A methionine lay at the heart of this site, with a phenylalanine close by and acidic side chains all around. It belonged to our target, a TerB family tellurite resistance protein from Gammaproteobacteria, and we began with a 64-residue helical minibinder against it. Every structure here was computed, and every verdict on binding came from calculation rather than experiment.

The target: MTEKEYAIHMIRWINKLGLPDIEPAKRAFFMAKSFWKEGNTENFEAIKNELWLWVDNNGGPRITSERDMVIVRMIMCVASEDVTEVRDMGFFEDLLVSLGFSYDEAYEGTE

The starting binder: MTRREKRRLHRKRRRKRRRMYRQVKEALENGDEERLAKLASPDSIRMLLEHFPNLENEEDDEED

The predicted pose of the binder on its target:
């Protein structure tokens, strides 16, 4: 699975789960779609800093019991010019499992 | 990929995350910014530092 194919795979998952009602998260996701699906240039540094600041102010580092906070991390995974590290570490799949999906579901079609 | 293969991949990636977490912690203790930059992106470092305590509480699911 190429890097672009993996990013689009993550975008599909996030679309199925639904965007949280969190303005910087929505903006980051739109930028991810713009970059990966449409080939536009995007600067993710500023939006990711904004989003991490939002996280710090709205629940901090403990996120595994809150659906929307998990989805914010999932958006972080794809709001990047390079998703190789996310794929190799399995961050996105681990986040899916924390939402209650099985390993079979989380890894479906990923390699 | 089979169910067994997916489970093995998940375990492998979990061990890789645990190893990376340890290396990140060492680099932070030593103030080694060059090492941190080579280990992982800033976002991955934050995710490791935030998620690792919860991942350590998840036990192996190989009980069959």

The binder's first helix ran past target Y107 and that methionine, M89, while its third lay across target W52 and F91. Each candidate was built from, and compared with, the best design so far, which I'll call the parent.

With K16E+R17Y+S44R, computed binding went down sharply, and no reliable complex emerged. Binder K16 and R17 had rested on target M89, R17 had paired with target D94, and binder S44 had hydrogen-bonded to target E85. Any of these could have mattered.

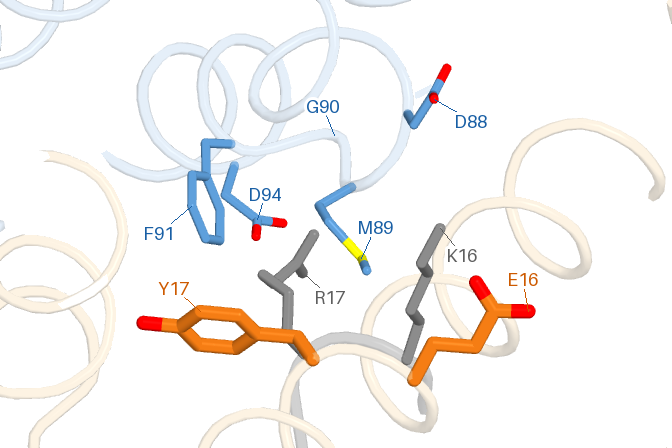
R17Y and K16E near target M89, F91 and D94, with old side chains gray, new ones orange and target residues blue. Dashes in these pictures mark polar contacts in a single prediction; some don't hold up in repeat predictions, and the text doesn't count them.

D43T+S44K+N54D was also expected to reduce affinity greatly, and left the binder's placement uncertain. Threonine could not keep binder D43's salt bridge to target K48, and lysine may have been too long for the spot serine filled.

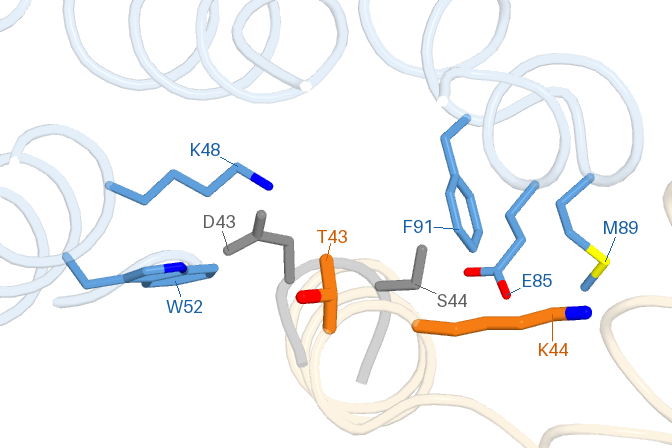
S44K and D43T with target K48, W52 and E85.

Under S41R+L48W, the modelled interface deteriorated. The arginine reached target D82 but gave up the serine's hydrogen bonds to target E85. The tryptophan touched target M89 as well as F91, while binder M20 lost M89, perhaps through crowding.

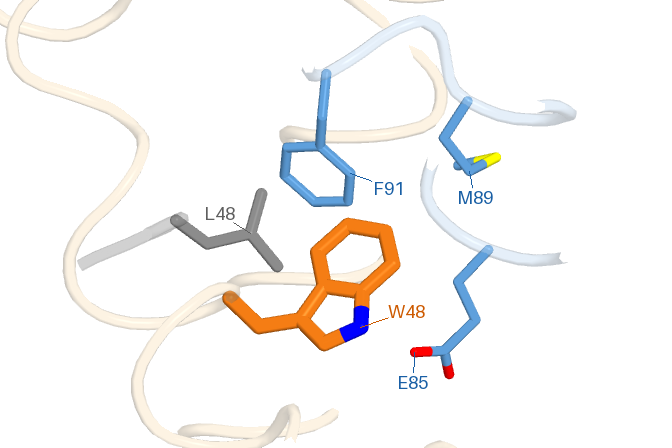
L48W beside target E85, M89 and F91.

R3M+K6M+A40T sent computed binding far down, with no dependable docking. Binder R3 and K6 had formed salt bridges to target D104 and E108, so stripping both charges may have loosened that end.

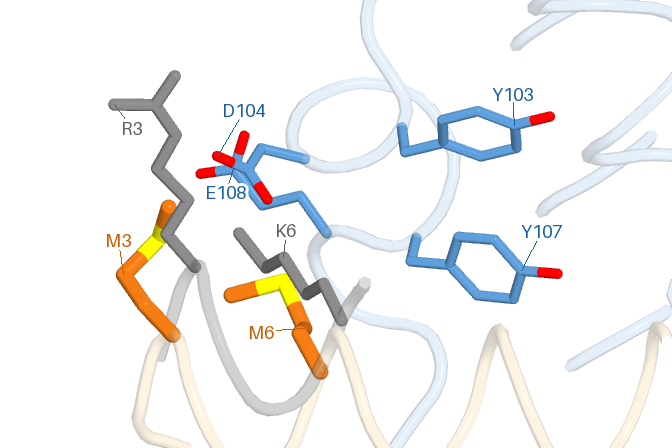
K6M and R3M near target D104, Y107 and E108.

R13F+A40M+E50D was expected to enhance affinity greatly, and became the parent. Binder F13 traded arginine's polar contacts for packing across target D88, M89, G90 and Y107, and binder M40 reached target M89 and F91. The shorter acid at binder 50 escaped the like charge of target D56 and paired with target R73. All three changes made chemical sense, but their shares could not be separated.

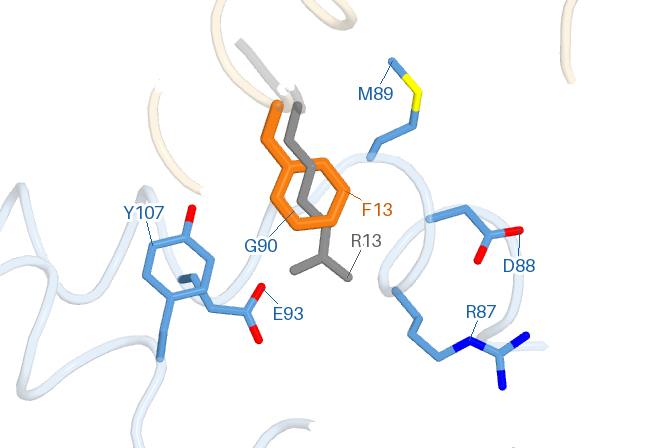
R13F among target D88, M89, G90 and Y107.

The modelled interface improved again with R7Y+R17K+H51W, and we carried all three forward. Binder H51 had touched target D94 and L95; tryptophan settled among target W52, R73, M76, C77 and L95, a largely nonpolar pocket that plausibly suited a broad ring. Binder K17 kept the salt bridge to target D94, binder R14 gained one, and binder position 7 stayed on target Y103.

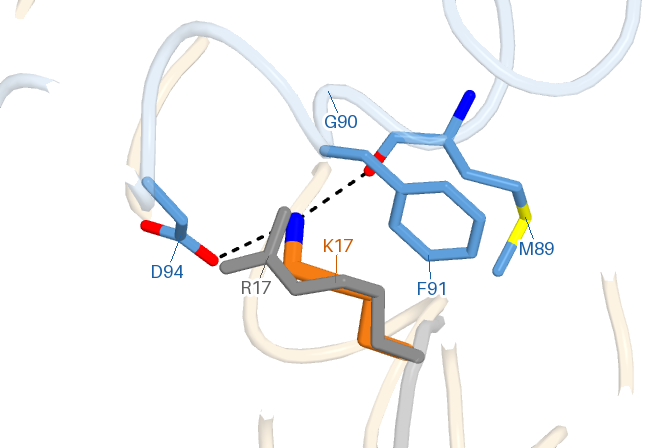
R17K beside target M89, F91 and D94.

K12R+N54D raised computed binding, and both edits joined the parent. Neither position made lasting contact with the target before or after, so the contacts did not explain the gain.

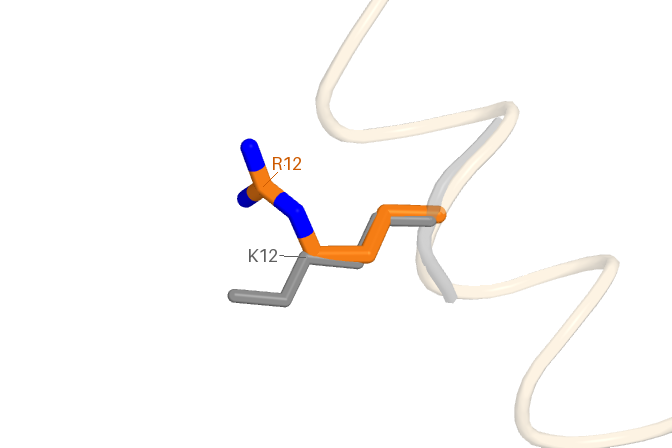
K12R, with no target residue near enough to draw.

D50T+F52G was expected to reduce affinity. The threonine added hydrogen bonds to target P61, I63 and R73, but glycine erased binder F52's packing on target F91 and D94, and binder W51 lost much of its pocket. The lost packing probably outweighed the new bonds.

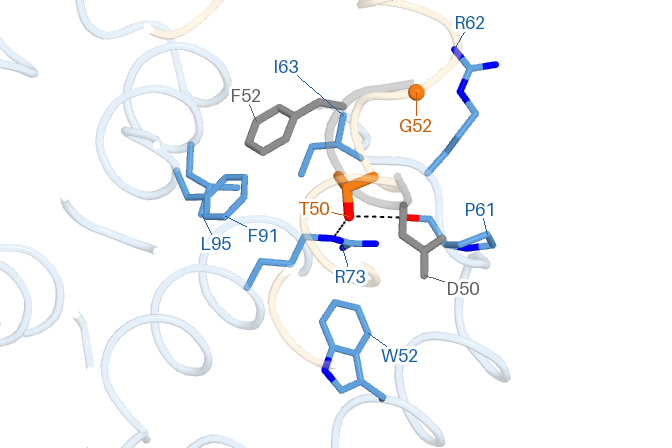
D50T and F52G with target P61, I63, R73 and F91.

With K16Q+W51R, the modelled interface deteriorated badly. Binder Q16 still touched target M89 but lost the hydrogen bond to target D88's backbone. Binder R51 gave up the pocket packing and sat near the like charge of target R73, a likely penalty.

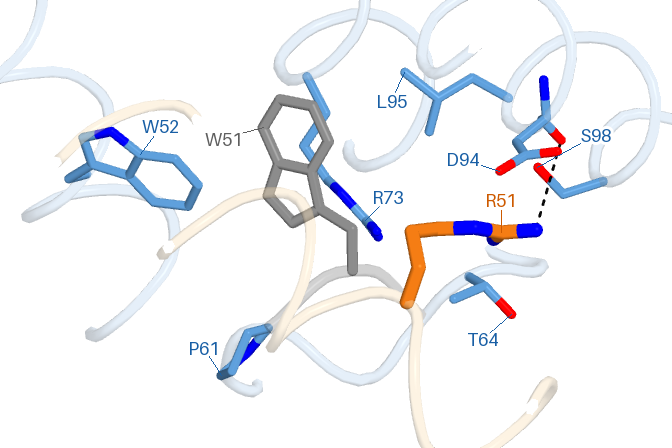
W51R near target W52, R73, D94 and L95.

Y7L+F13I+D50E left computed binding essentially level, and the parent stayed. Binder L7 still met target Y103, binder I13 still covered target M89 and Y107, and binder E50 still touched target P61. Apparently these positions allowed some latitude.

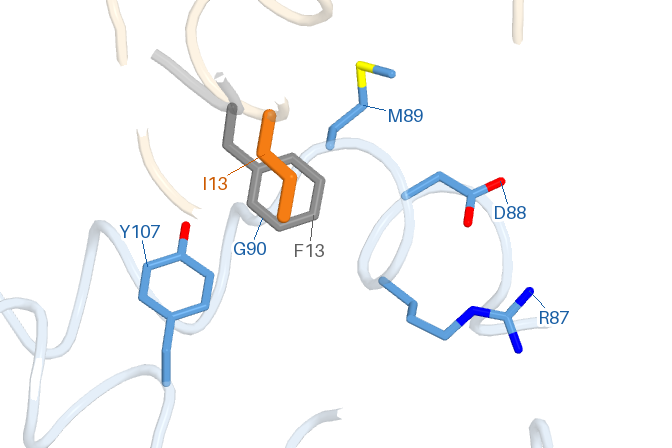
F13I beside target M89, G90 and Y107.

Computed binding went down with K6D+Y21F. Binder position 21 had no persistent contact either way. Position 6, however, exchanged salt bridges to target D104 and E108 for an acid beside D104, suggesting repulsion.

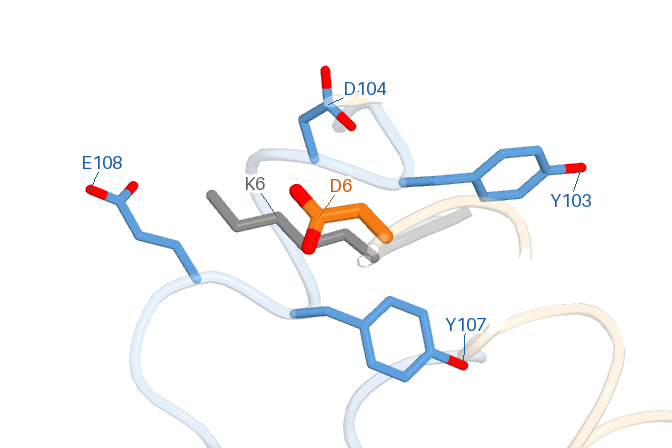
K6D facing target D104, Y107 and E108.

Y7F+F13R+M47L was expected to reduce affinity substantially. Binder positions 7 and 47 kept their partners. The restored arginine regained its hydrogen bond to target R87's backbone but no longer packed on target D88, while binder W51 slipped off target W52 and R73. The damage may have been spread across both helices.

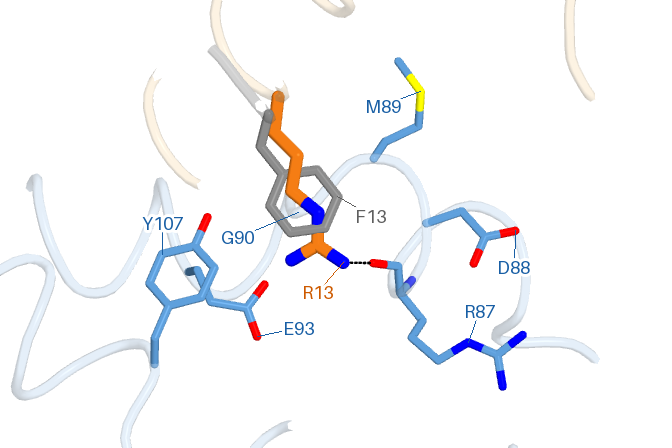
F13R among target R87, D88, M89 and Y107.

The modelled interface deteriorated steeply under M40F+P53K. Binder M40 had lain against target E85 and F91, whereas the stiffer phenylalanine only grazed E85. Binder K53 reached target P61 and R62, but binder R14's salt bridge to target D94 disappeared.

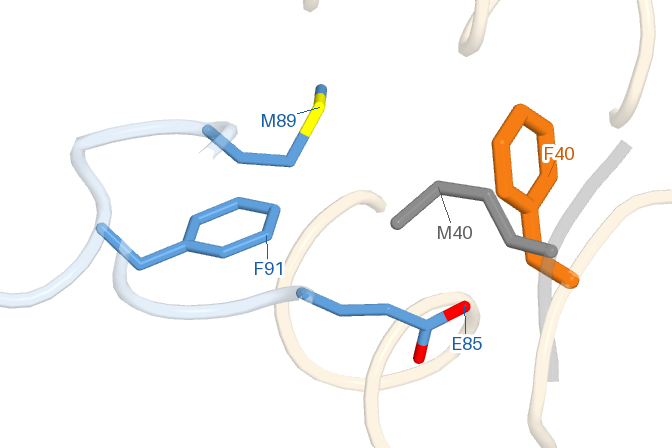
M40F near target E85, M89 and F91.

K16P+R46F brought a large fall in computed binding. Both old and new residues at binder 46 rested on target W52. Binder P16 lost the hydrogen bond to target D88 and most of its hold on M89, and proline may also have bent the first helix, whose contacts with target D104 weakened.

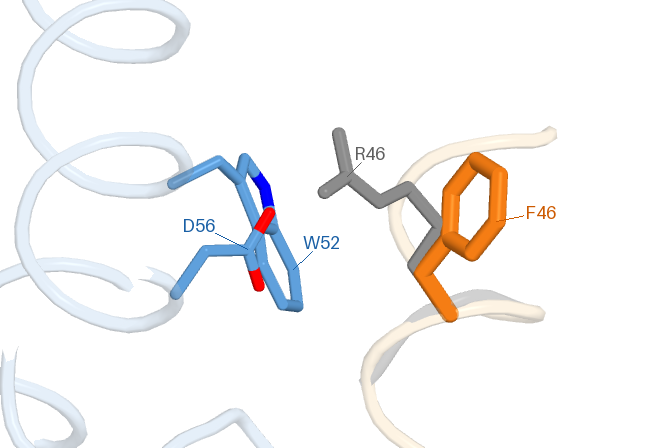
R46F beside target W52 and D56.

L9A+H10N+R46Q, too, was expected to reduce affinity greatly. Alanine hardly reached target Y107, where leucine had packed, and asparagine lost histidine's hydrogen bond to it. Binder Q46 stayed on target W52. Thinner cover over Y107 was one plausible cause.

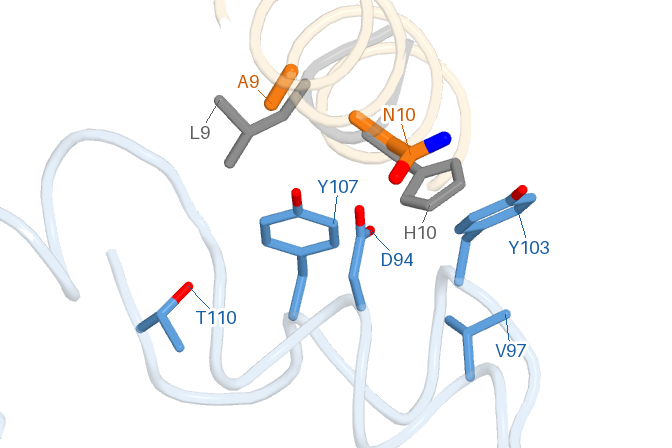
H10N and L9A near target Y103 and Y107.

With K6G+H10Y, the modelled interface improved, giving us a new parent. Glycine surrendered the salt bridges to target D104 and E108, so those were evidently dispensable here, and binder M1 moved onto target D104, Y107 and E108. Binder Y10 lay against target Y103 and Y107, where its larger ring may have packed better than histidine.

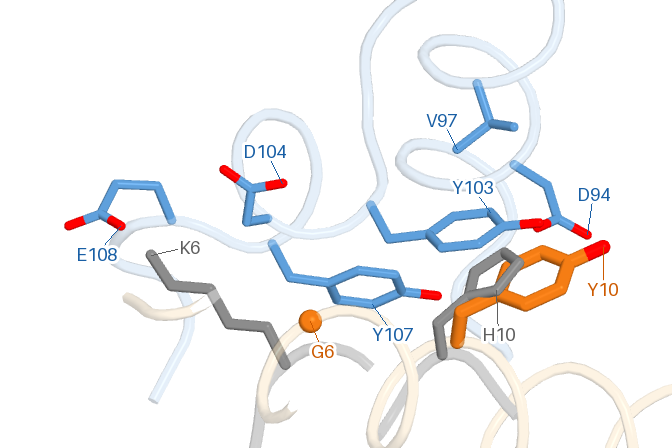
K6G and H10Y with target Y103, D104, Y107 and E108.

Computed binding went down heavily with L9E+S44P+F52L. Binder E9 kept target Y107 but lost E111, a fellow acid. Binder P44 could not donate serine's hydrogen bond to target E85, and binder L52 kept target F91 but lost D94. Binder M1's new contacts vanished as well.

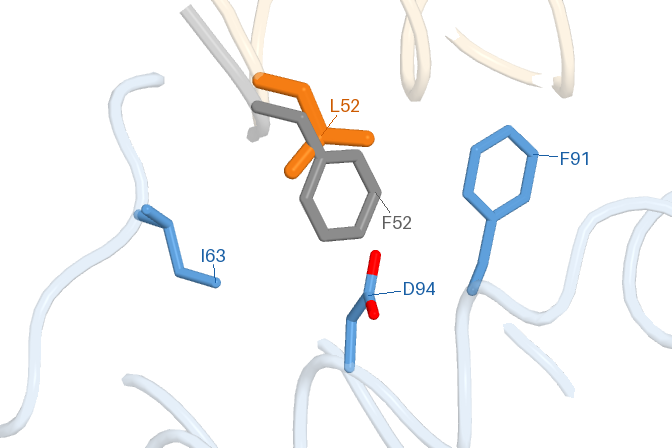
F52L beside target I63, F91 and D94.

R46Y+L48V+F52N was expected to reduce affinity severely, and yielded no trustworthy arrangement. It removed binder R46's salt bridge to target D56 and shrank both binder L48 and F52, which had lain on target F91, probably leaving that ring poorly covered.

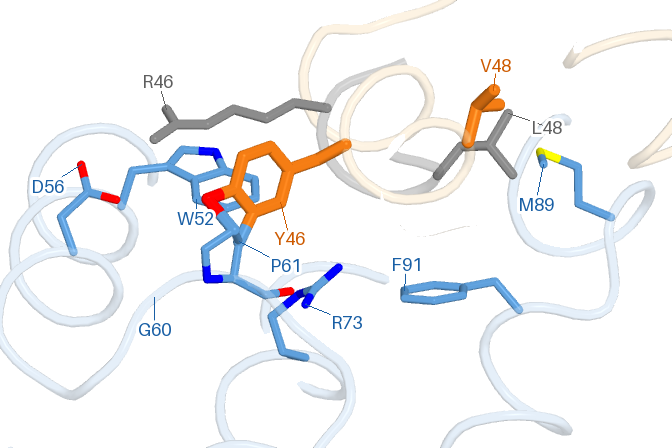
R46Y and L48V near target W52, D56 and F91.

After F13Q+W51Y, computed binding held about steady, so the edits were not kept. Binder Q13 still covered target M89 and Y107 and added hydrogen bonds to target R87, D88 and Y107. Binder Y51 filled less of the pocket but hydrogen-bonded to target R62 and R73. Polar contacts seemed to offset lost packing.

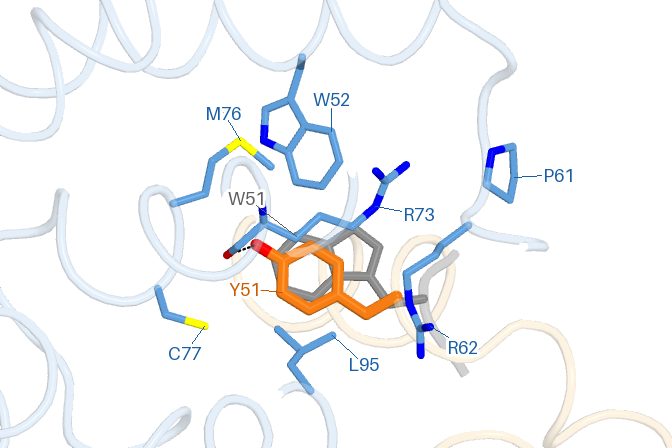
W51Y among target W52, R62, R73 and L95.

The best design overall was therefore K6G+R7Y+H10Y+K12R+R13F+R17K+A40M+E50D+H51W+N54D, with a confidently modelled interface and predicted binding far above the start.

Its sequence: MTRREGYRLYRRFRRKKRRMYRQVKEALENGDEERLAKLMSPDSIRMLLDWFPDLENEEDDEED

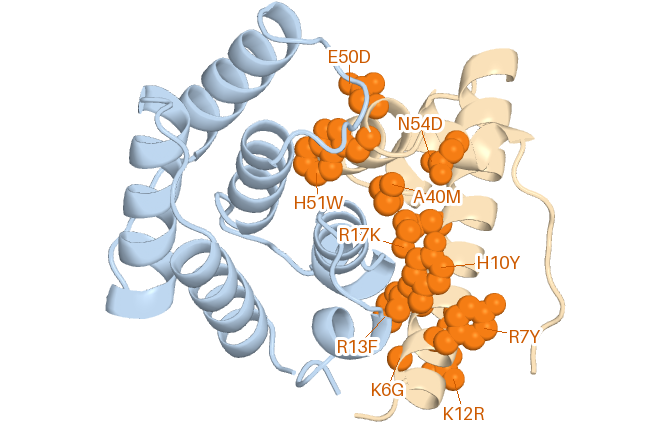
The final complex, target pale blue and binder pale orange, with side chains that differ from the start as orange spheres.

So what did this target want? With the caution that edits always came in groups, the predictions favored broad packing framed by polar contacts. Along the binder's first helix, that meant leucine at 9 and tyrosine at 10 against target Y103 and Y107, and an uncharged residue at 13 spanning target M89 and Y107, whether phenylalanine, isoleucine or glutamine. Positive side chains at binder 14, 16 and 17 served target D88 and D94.

Further along the binder, the predictions favored methionine at 40, serines at 41 and 44 for target E85, and D43 and R46 opposite target K48 and D56. Binder M47, L48 and F52 covered target F91, and an aromatic at 51, tryptophan or tyrosine, sat by target R73 and L95.

The predictions argued against an acid beside target D104, arginine beside target R73, prolines within the contacting helices, and smaller side chains at binder 9 and 52.